User: The target is a bacterial rhodanese domain-containing protein, and the binder is an antibody Fv, numbered sequentially along each chain.

Target sequence: MIAKAKAAIKTVSAADVKAAIDNKEKAVILDVRDAGEYSAGHLPGAVNVSRGTLEFNIWSKVADQNAKIYVYCKTAGRSALATKTLNDLGYKNAVLMDAQFEDWIKANYPVER

Starting Fv: VH: EVQLQESGPSLVKPSQTLSLTCSVTGDAKKVPLVSWIRKFPGNKLEYMGYILRSGTTRYHPSLKSRISITRDTSKNQHYLQLSSVTTEDTATYYCANGGFDYWGEGTLVTVSA VL: DIVLTQSPATLSVTPGDSVSLSCRASQSVSNLLHWYQQKSHESPRLLIKYASQRVSGIPSRFSGSGSGTDFTLSINSVETEDFGMYFCQQIFSSPLTFGGGTKLEIK

Here is the predicted structure of the unmutated complex.
């Protein structure tokens, strides 16, 4: 299922997302981890919607279905499934950040709390 | 400008399969997710599961062995099948969108010999 | 499963009274809780989404508050059309669950 989901979605690297943040790209950074993980640290400007109820809650956080969305989670596999769900819901510009949150930390990229 | 309507038989015998249709009219693009919910005698509501426009489903764990939700995107119809019914499946059945702001009128299904 | 306990089960009031309906969750659901009204022979009507956001077209006398485990639906100056059932629903964790309801009835 994870490999099939990744084949059906668009992906970018953590460096691409970092560059997008640095360039102030008009995009939503979507953290699909649980709320505790988000509160402990997240990508700059990220909004949180747990992947467990993403299909019921995304509308409150991202009303524009045409919005560019960079999706990340603790693991790339979970993010791939979440990104596929968003595409199925009509968020066709949702793309996977194909990296773990730990990879972001190891790269010394900025973290918000 | 979006309407949901349930249809199907009002009486089903024990051990048979309950089959219902949810028809979406109006701006059906605004309903990428259709949920099935039932209300038992005594005002207990149960979320049964959903289907996405892509065909992806998620079911309540207690129903997983008996439930099937399918759809026909060309007809904007969504189908609920619940197998091996008992009198405990007597309820009013509703379909709703993912935001729960559009509901069908509901249809009472009685399971009786 | 997350259990939602609504209280009181029945609330008898006179039109013009102000009331509060309680919904308690067995664990935190953040703000991911909806409130519904259901009158006799009607489908549920979404009143408040995400604990406190009134749905377009819902009268301003309805309001929601709370987060985590304790949530309140308030109705300021109950009108005759407000009588019926009220349900809460959590959308925090699968399976999605509803409360047992509060019946608002005329005294």
């Amino acid at each position: 299922m994870i490999a099939k989901a990744k084949a059906a979605i668009k992906t970018v690297s953590a460096a691409d997302v970092k560059a997008a943040i640095d360039n102030k790209e008009k995009a939503v950074i979507l953290d699909v981890r649980d709320a505790g993980e988000y509160s402990a640290g997240h990508l700059p400007g990220a909004v949180n919607v747990s992947r467990g109820t993403l299909e019921f809650n995304i509308w409150s956080k991202v009303a524009d279905q045409n919005a560019k969305i960079y999706v990340y989670c603790k693991t790339a596999g979970r993010s791939a499934l979440a990104t596929k769900t968003l595409n199925d819901l009509g968020y066709k510009n949702a793309v996977l950040m194909d990296a773990q949150f730990e990879d972001w930390i190891k790269a010394n990229y900025p973290v918000e709390r | 400008e979006v309407q949901l309507q349930e249809s199907g038989p009002s009486l089903v015998k024990p051990s048979q399969t309950l089959s219902l249709t949810c028809s979406v009219t109006g701006d059906a693009k605004k309903v990428p997710l259709v949920s099935w919910i039932r209300k038992f005698p005594g005002n207990k509501l149960e979320y049964m599961g959903y289907i996405l426009r892509s065909g992806t489903t998620r079911y309540h764990p207690s129903l997983k062995s008996r439930i099937s939700i399918t759809r026909d995107t060309s007809k904007n119809q969504h189908y609920l099948q619940l197998s091996s019914v008992t009198t405990e499946d007597t309820a009013t059945y509703y379909c709703a969108n993912g935001g729960f702001d559009y509901w069908g009128e509901g249809t009472l299904v009685t399971v009786s010999a | 499963d997350i259990v939602l306990t609504q209280s009181p089960a029945t609330l008898s009031v006179t039109p013009g009274d102000s009331v509060s309906l309680s919904c308690r969750a067995s664990q935190s659901v953040s703000n991911l809780l909806h409130w519904y009204q259901q009158k006799s022979h009607e489908s549920p009507r979404l009143l408040i989404k995400y604990a406190s956001q009134r749905v377009s077209g819902i009268p301003s006398r309805f309001s929601g508050s709370g987060s985590g485990t304790d949530f309140t639906l308030s109705i300021n100056s109950v009108e005759t059309e407000d009588f019926g059932m009220y349900f809460c629903q959590q959308i925090f964790s699968s399976p999605l669950t509803f409360g047992g309801g509060t019946k608002l009835e005329i005294k």

Where is the site?

Advisor: It centers on the target's helical E55, F56 and N57. Heavy L33, Y47, Y50 and F100 and light I91 and L96 surround F56, while heavy Y50 and R58 make polar contacts with E55. Every structure and binding effect here, however plausible, is a prediction rather than a measurement.

User: What happens with heavy Y50F and R58N?

Advisor: The candidate ranks about the same, so the starting Fv remains the working design. F50 still lies against target E55 and F56 but lacks the hydroxyl that bonds to E55. N58 gives up the salt bridge to E55 and a hydrogen bond to the target's G52 backbone, and heavy Y47 leaves F56. Those polar contacts appear dispensable here.

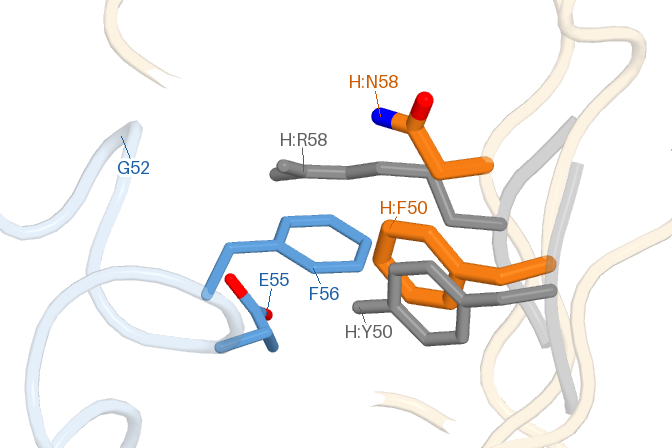
Heavy Y50F and R58N near target G52, E55 and F56, with old side chains gray, new ones orange and target residues blue. Throughout, dashed lines are the polar contacts of just the one model drawn; some don't hold up in repeat predictions, and the text doesn't count them.

User: And heavy F100R with light L96F?

Advisor: They rank far worse, with no reliable pose. Both original residues rest against target F56. Arginine may bring charge into a hydrophobic pocket, or phenylalanine may crowd it.

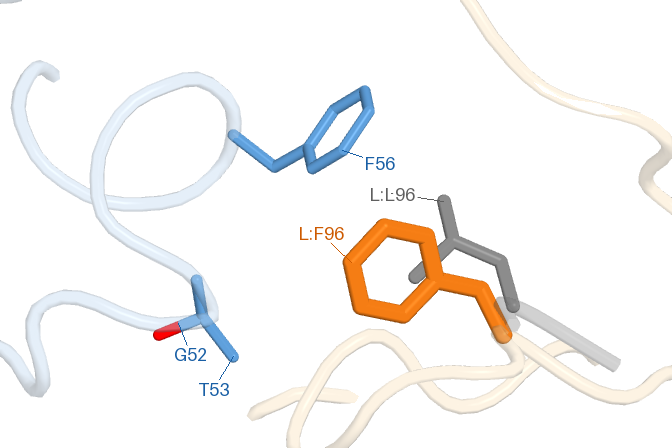
Light L96F near target G52, T53 and F56.

User: How about heavy Y50K and light Y50R?

Advisor: The calculation strongly disfavors them and cannot place the Fv confidently. The heavy tyrosine covers target E55 and F56, while the light one touches S60 and bonds to the F56 backbone. Flexible, charged side chains probably substitute poorly for these rings.

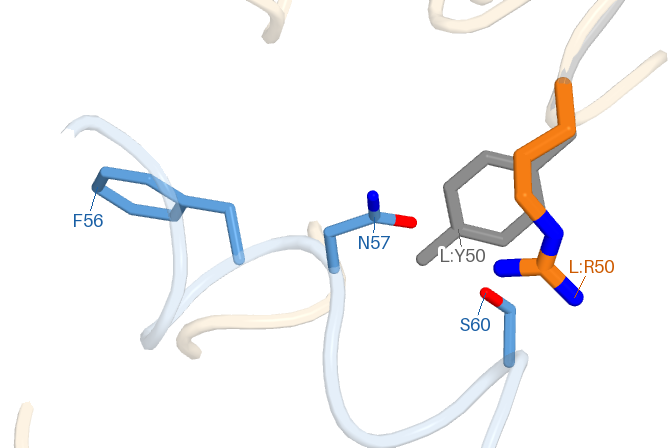
Light Y50R, laid onto the earlier design's pose, near target F56, N57 and S60.

User: What about heavy L33R and G98F?

Advisor: By the model, this candidate is far less likely to bind, and its pose is uncertain. L33 sits against target E55 and F56, and G98 grazes F56. Even with acidic E55 nearby, there may be no room for arginine, or for a ring replacing glycine.

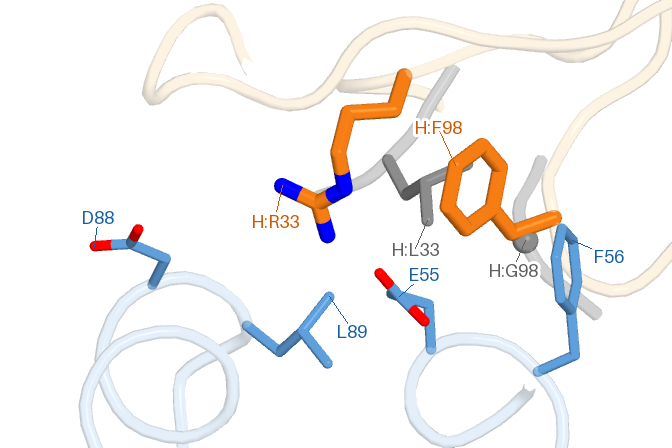
Heavy L33R and G98F near target E55, F56, D88 and L89.

User: How do heavy S35L and L52Q fare?

Advisor: Far worse in the ranking, with no dependable pose. S35 only brushes target F56, and L52 brushes D88 and L89, so lost contacts explain little. Leucine might overfill the space beside F56.

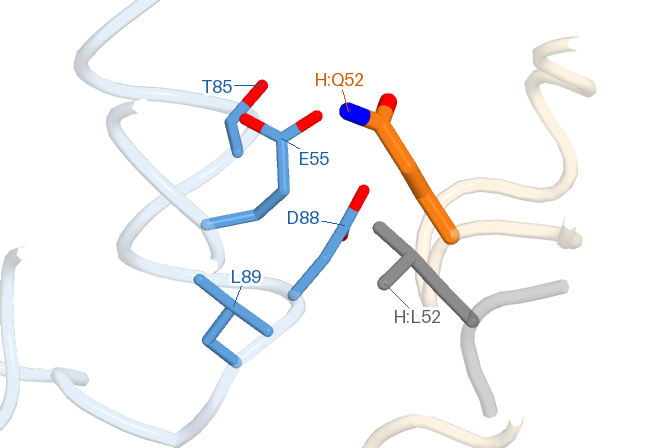
Heavy L52Q, laid onto the earlier design's pose, near target E55, T85, D88 and L89.

User: Suppose heavy R58T is paired with light Y50N?

Advisor: The pair is heavily disfavored, and no convincing pose emerges. Since an earlier candidate tolerates losing R58, suspicion falls on light Y50: asparagine is probably too short to reach the target's F56 backbone and cover S60. Threonine could still contribute.

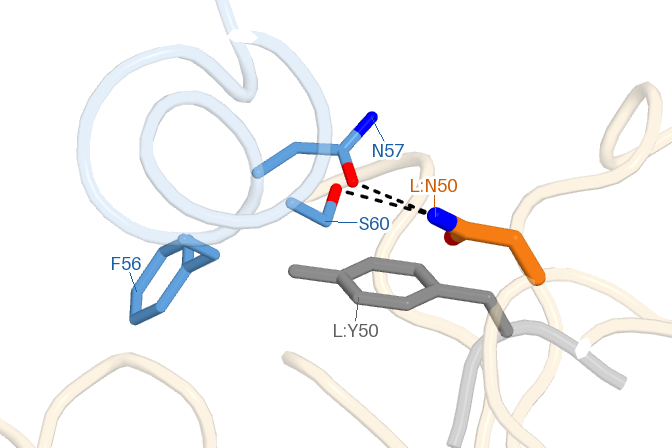
Light Y50N near target F56, N57 and S60.

User: What do light S30E and F92H do?

Advisor: They leave the ranking essentially level, and the working design stays. E30 grazes target A35, where serine makes no lasting contact, and H92 skims T53 as phenylalanine does. Light I91 trades its contact with target F56 for packing and a backbone hydrogen bond with N57.

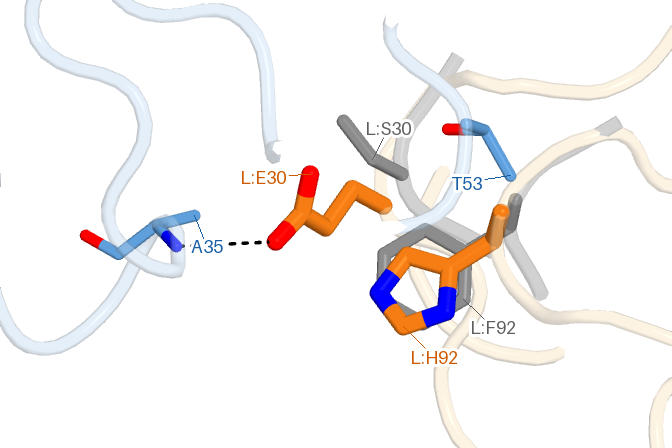
Light F92H and S30E near target A35 and T53.

User: And light I91L with S94F?

Advisor: This candidate ranks far better and becomes the working design. L91 keeps the contact with target F56 and adds a backbone hydrogen bond to N57. F94 lightly touches T53 and F56, whereas serine skims G52. A more complete hydrophobic enclosure of F56 may explain the gain, though neither substitution is tested alone.

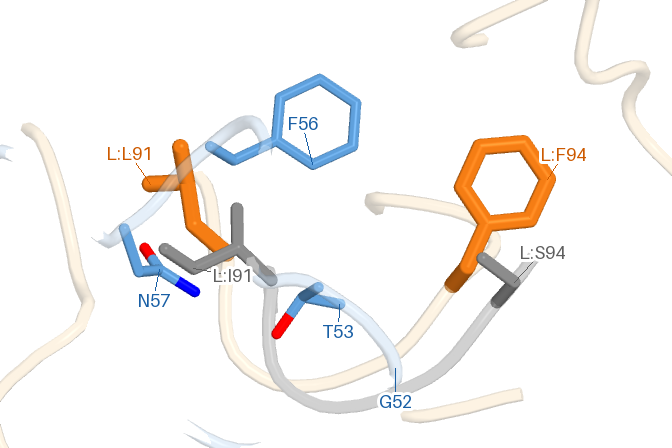
Light I91L and S94F near target G52, T53, F56 and N57.

User: What comes of heavy P32Y and G99Q?

Advisor: The calculation favors them, and both join the working design. Y32 reaches target G90 as well as the L89 that proline touches. Q99 lies against target W59, where glycine has no stable contact, and heavy L33 gains L89. The larger side chains plausibly help by widening the interface.

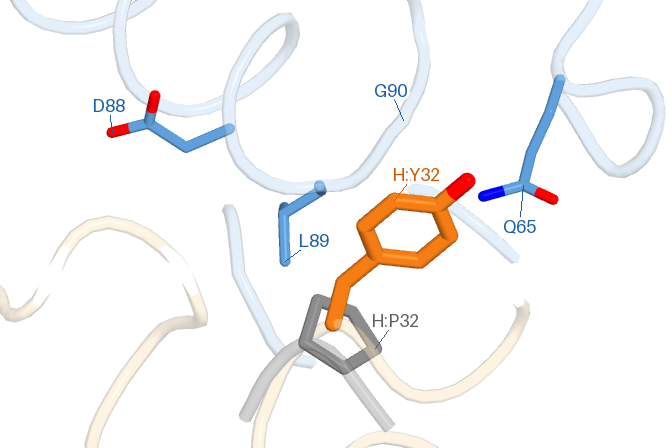
Heavy P32Y near target Q65, D88, L89 and G90.

User: What if heavy Y32P comes with Q99P?

Advisor: That ranks worse, so Y32 and Q99 stay. P32 keeps target L89 but loses G90, P99 still meets W59, and light L91 slips off F56. Reduced coverage or proline's constraint on the CDR-H3 backbone could be responsible.

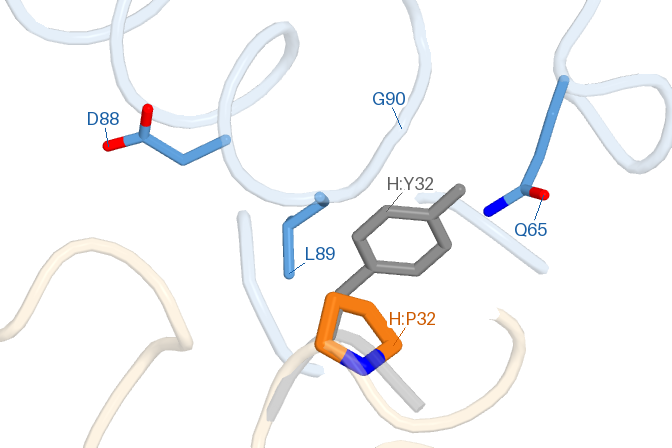
Heavy Y32P near target Q65, D88, L89 and G90.

User: How about light S30L and L32Y?

Advisor: By the model, the candidate is more likely to bind, and both substitutions carry forward. Y32 rests on target N57 as leucine does, and position 30 has no persistent contact before or after. A flat ring may suit the asparagine amide, but the contacts leave the gain unexplained.

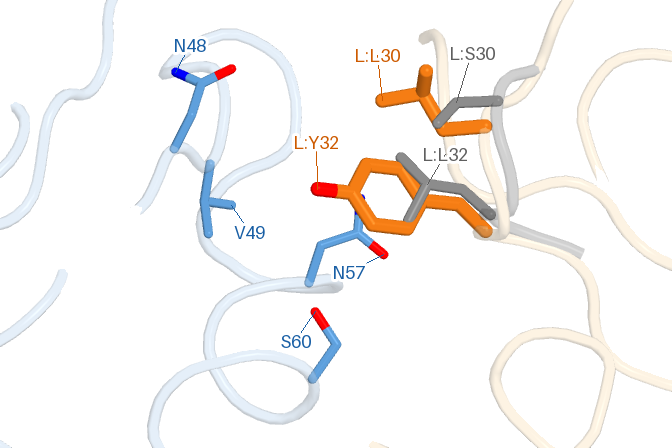
Light L32Y and S30L near target N48, V49, N57 and S60.

User: And heavy Y50I with light Y32P?

Advisor: They rank far below the working design and yield no trustworthy pose. The rings against target E55 and F56 and against N57 both disappear. Given the earlier tolerance of phenylalanine, heavy 50 may need a ring more than a hydroxyl, although proline could instead be distorting CDR-L1.

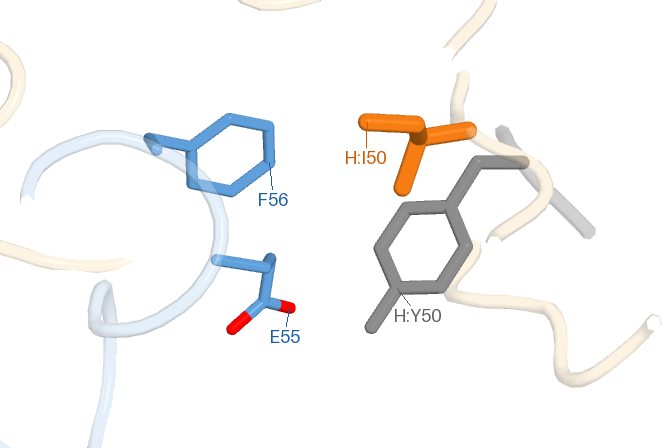
Heavy Y50I near target E55 and F56.

User: What is the result of heavy Q99W and light L91N?

Advisor: They are strongly disfavored, despite added contacts. W99 keeps target W59, and heavy Y32 gains Q65. N91 retains the backbone hydrogen bonds that L91 now makes to T53 and N57 and adds another to N57, but stops packing against F56. Light Y50 switches its hydrogen bond from the F56 backbone to N57. Extra polar bonds may be poor compensation for disturbing the F56 pocket, though tryptophan's bulk could also matter.

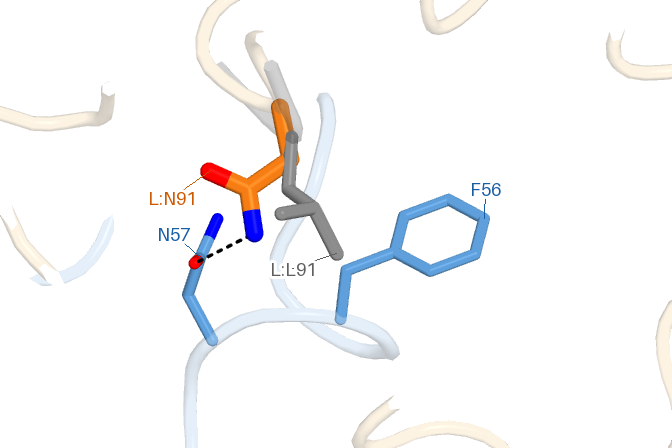
Light L91N near target F56 and N57.

User: What about heavy R58L and light Y50K?

Advisor: The model makes binding much less likely. L58 only grazes target E55, losing the salt bridge and the bond to G52. K50 gives up tyrosine's bond to the F56 backbone and its coverage, by now, of N57, W59 and S60. It also puts positive charge near target K61, which probably repels it. Light L91 and F92 both lose backbone bonds to T53.

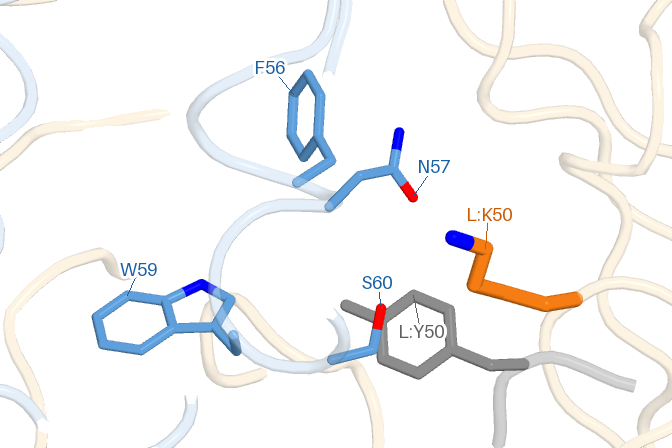
Light Y50K near target F56, N57, W59 and S60.

User: And heavy Q99E with light F92Y?

Advisor: The candidate ranks worse and is set aside. E99 still touches target W59, Y92 keeps the backbone bond to T53, and heavy L33 gains contact with F56. These contacts do not explain the drop, though partly burying a carboxylate against tryptophan could be costly.

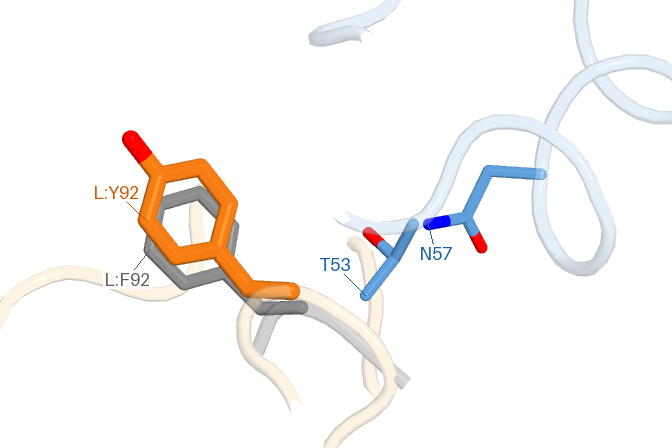
Light F92Y near target T53 and N57.

User: Which design is best overall?

Advisor: The working design, with heavy P32Y and G99Q and light S30L, L32Y, I91L and S94F. It ranks far better than the start and has a confidently predicted interface.

Final Fv: VH: EVQLQESGPSLVKPSQTLSLTCSVTGDAKKVYLVSWIRKFPGNKLEYMGYILRSGTTRYHPSLKSRISITRDTSKNQHYLQLSSVTTEDTATYYCANGQFDYWGEGTLVTVSA VL: DIVLTQSPATLSVTPGDSVSLSCRASQSVLNYLHWYQQKSHESPRLLIKYASQRVSGIPSRFSGSGSGTDFTLSINSVETEDFGMYFCQQLFSFPLTFGGGTKLEIK

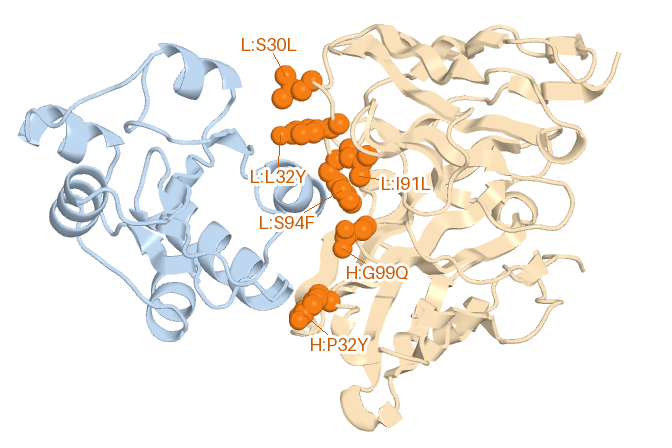
The final complex, with the target pale blue, the binder pale orange and side chains that differ from the start as orange spheres.

User: What does this target want from a binder?

Advisor: The predictions favor enclosing target F56 in aromatic and aliphatic side chains: heavy Y47, Y50 and F100, and light L91, F94 and L96. Light Y50 bonds to its backbone and covers N57, W59 and S60, and every candidate replacing that tyrosine ranks far worse. Heavy 50 appears to need a ring, while the salt bridge from heavy R58 to target E55 seems optional.

Around that core, the favored design puts light Y32 on target N57, neutral heavy Q99 on W59 and heavy Y32 on L89 and G90. Heavy S54 bonds to D88, and the light 91 and 92 backbone bonds to T53.

The predictions argue against charged or polar replacements in the F56 pocket, bulk at heavy 35 or 98, positive charge near target K61, and proline at heavy 99 or light 32. Because the substitutions come in pairs, each single-position preference remains an inference.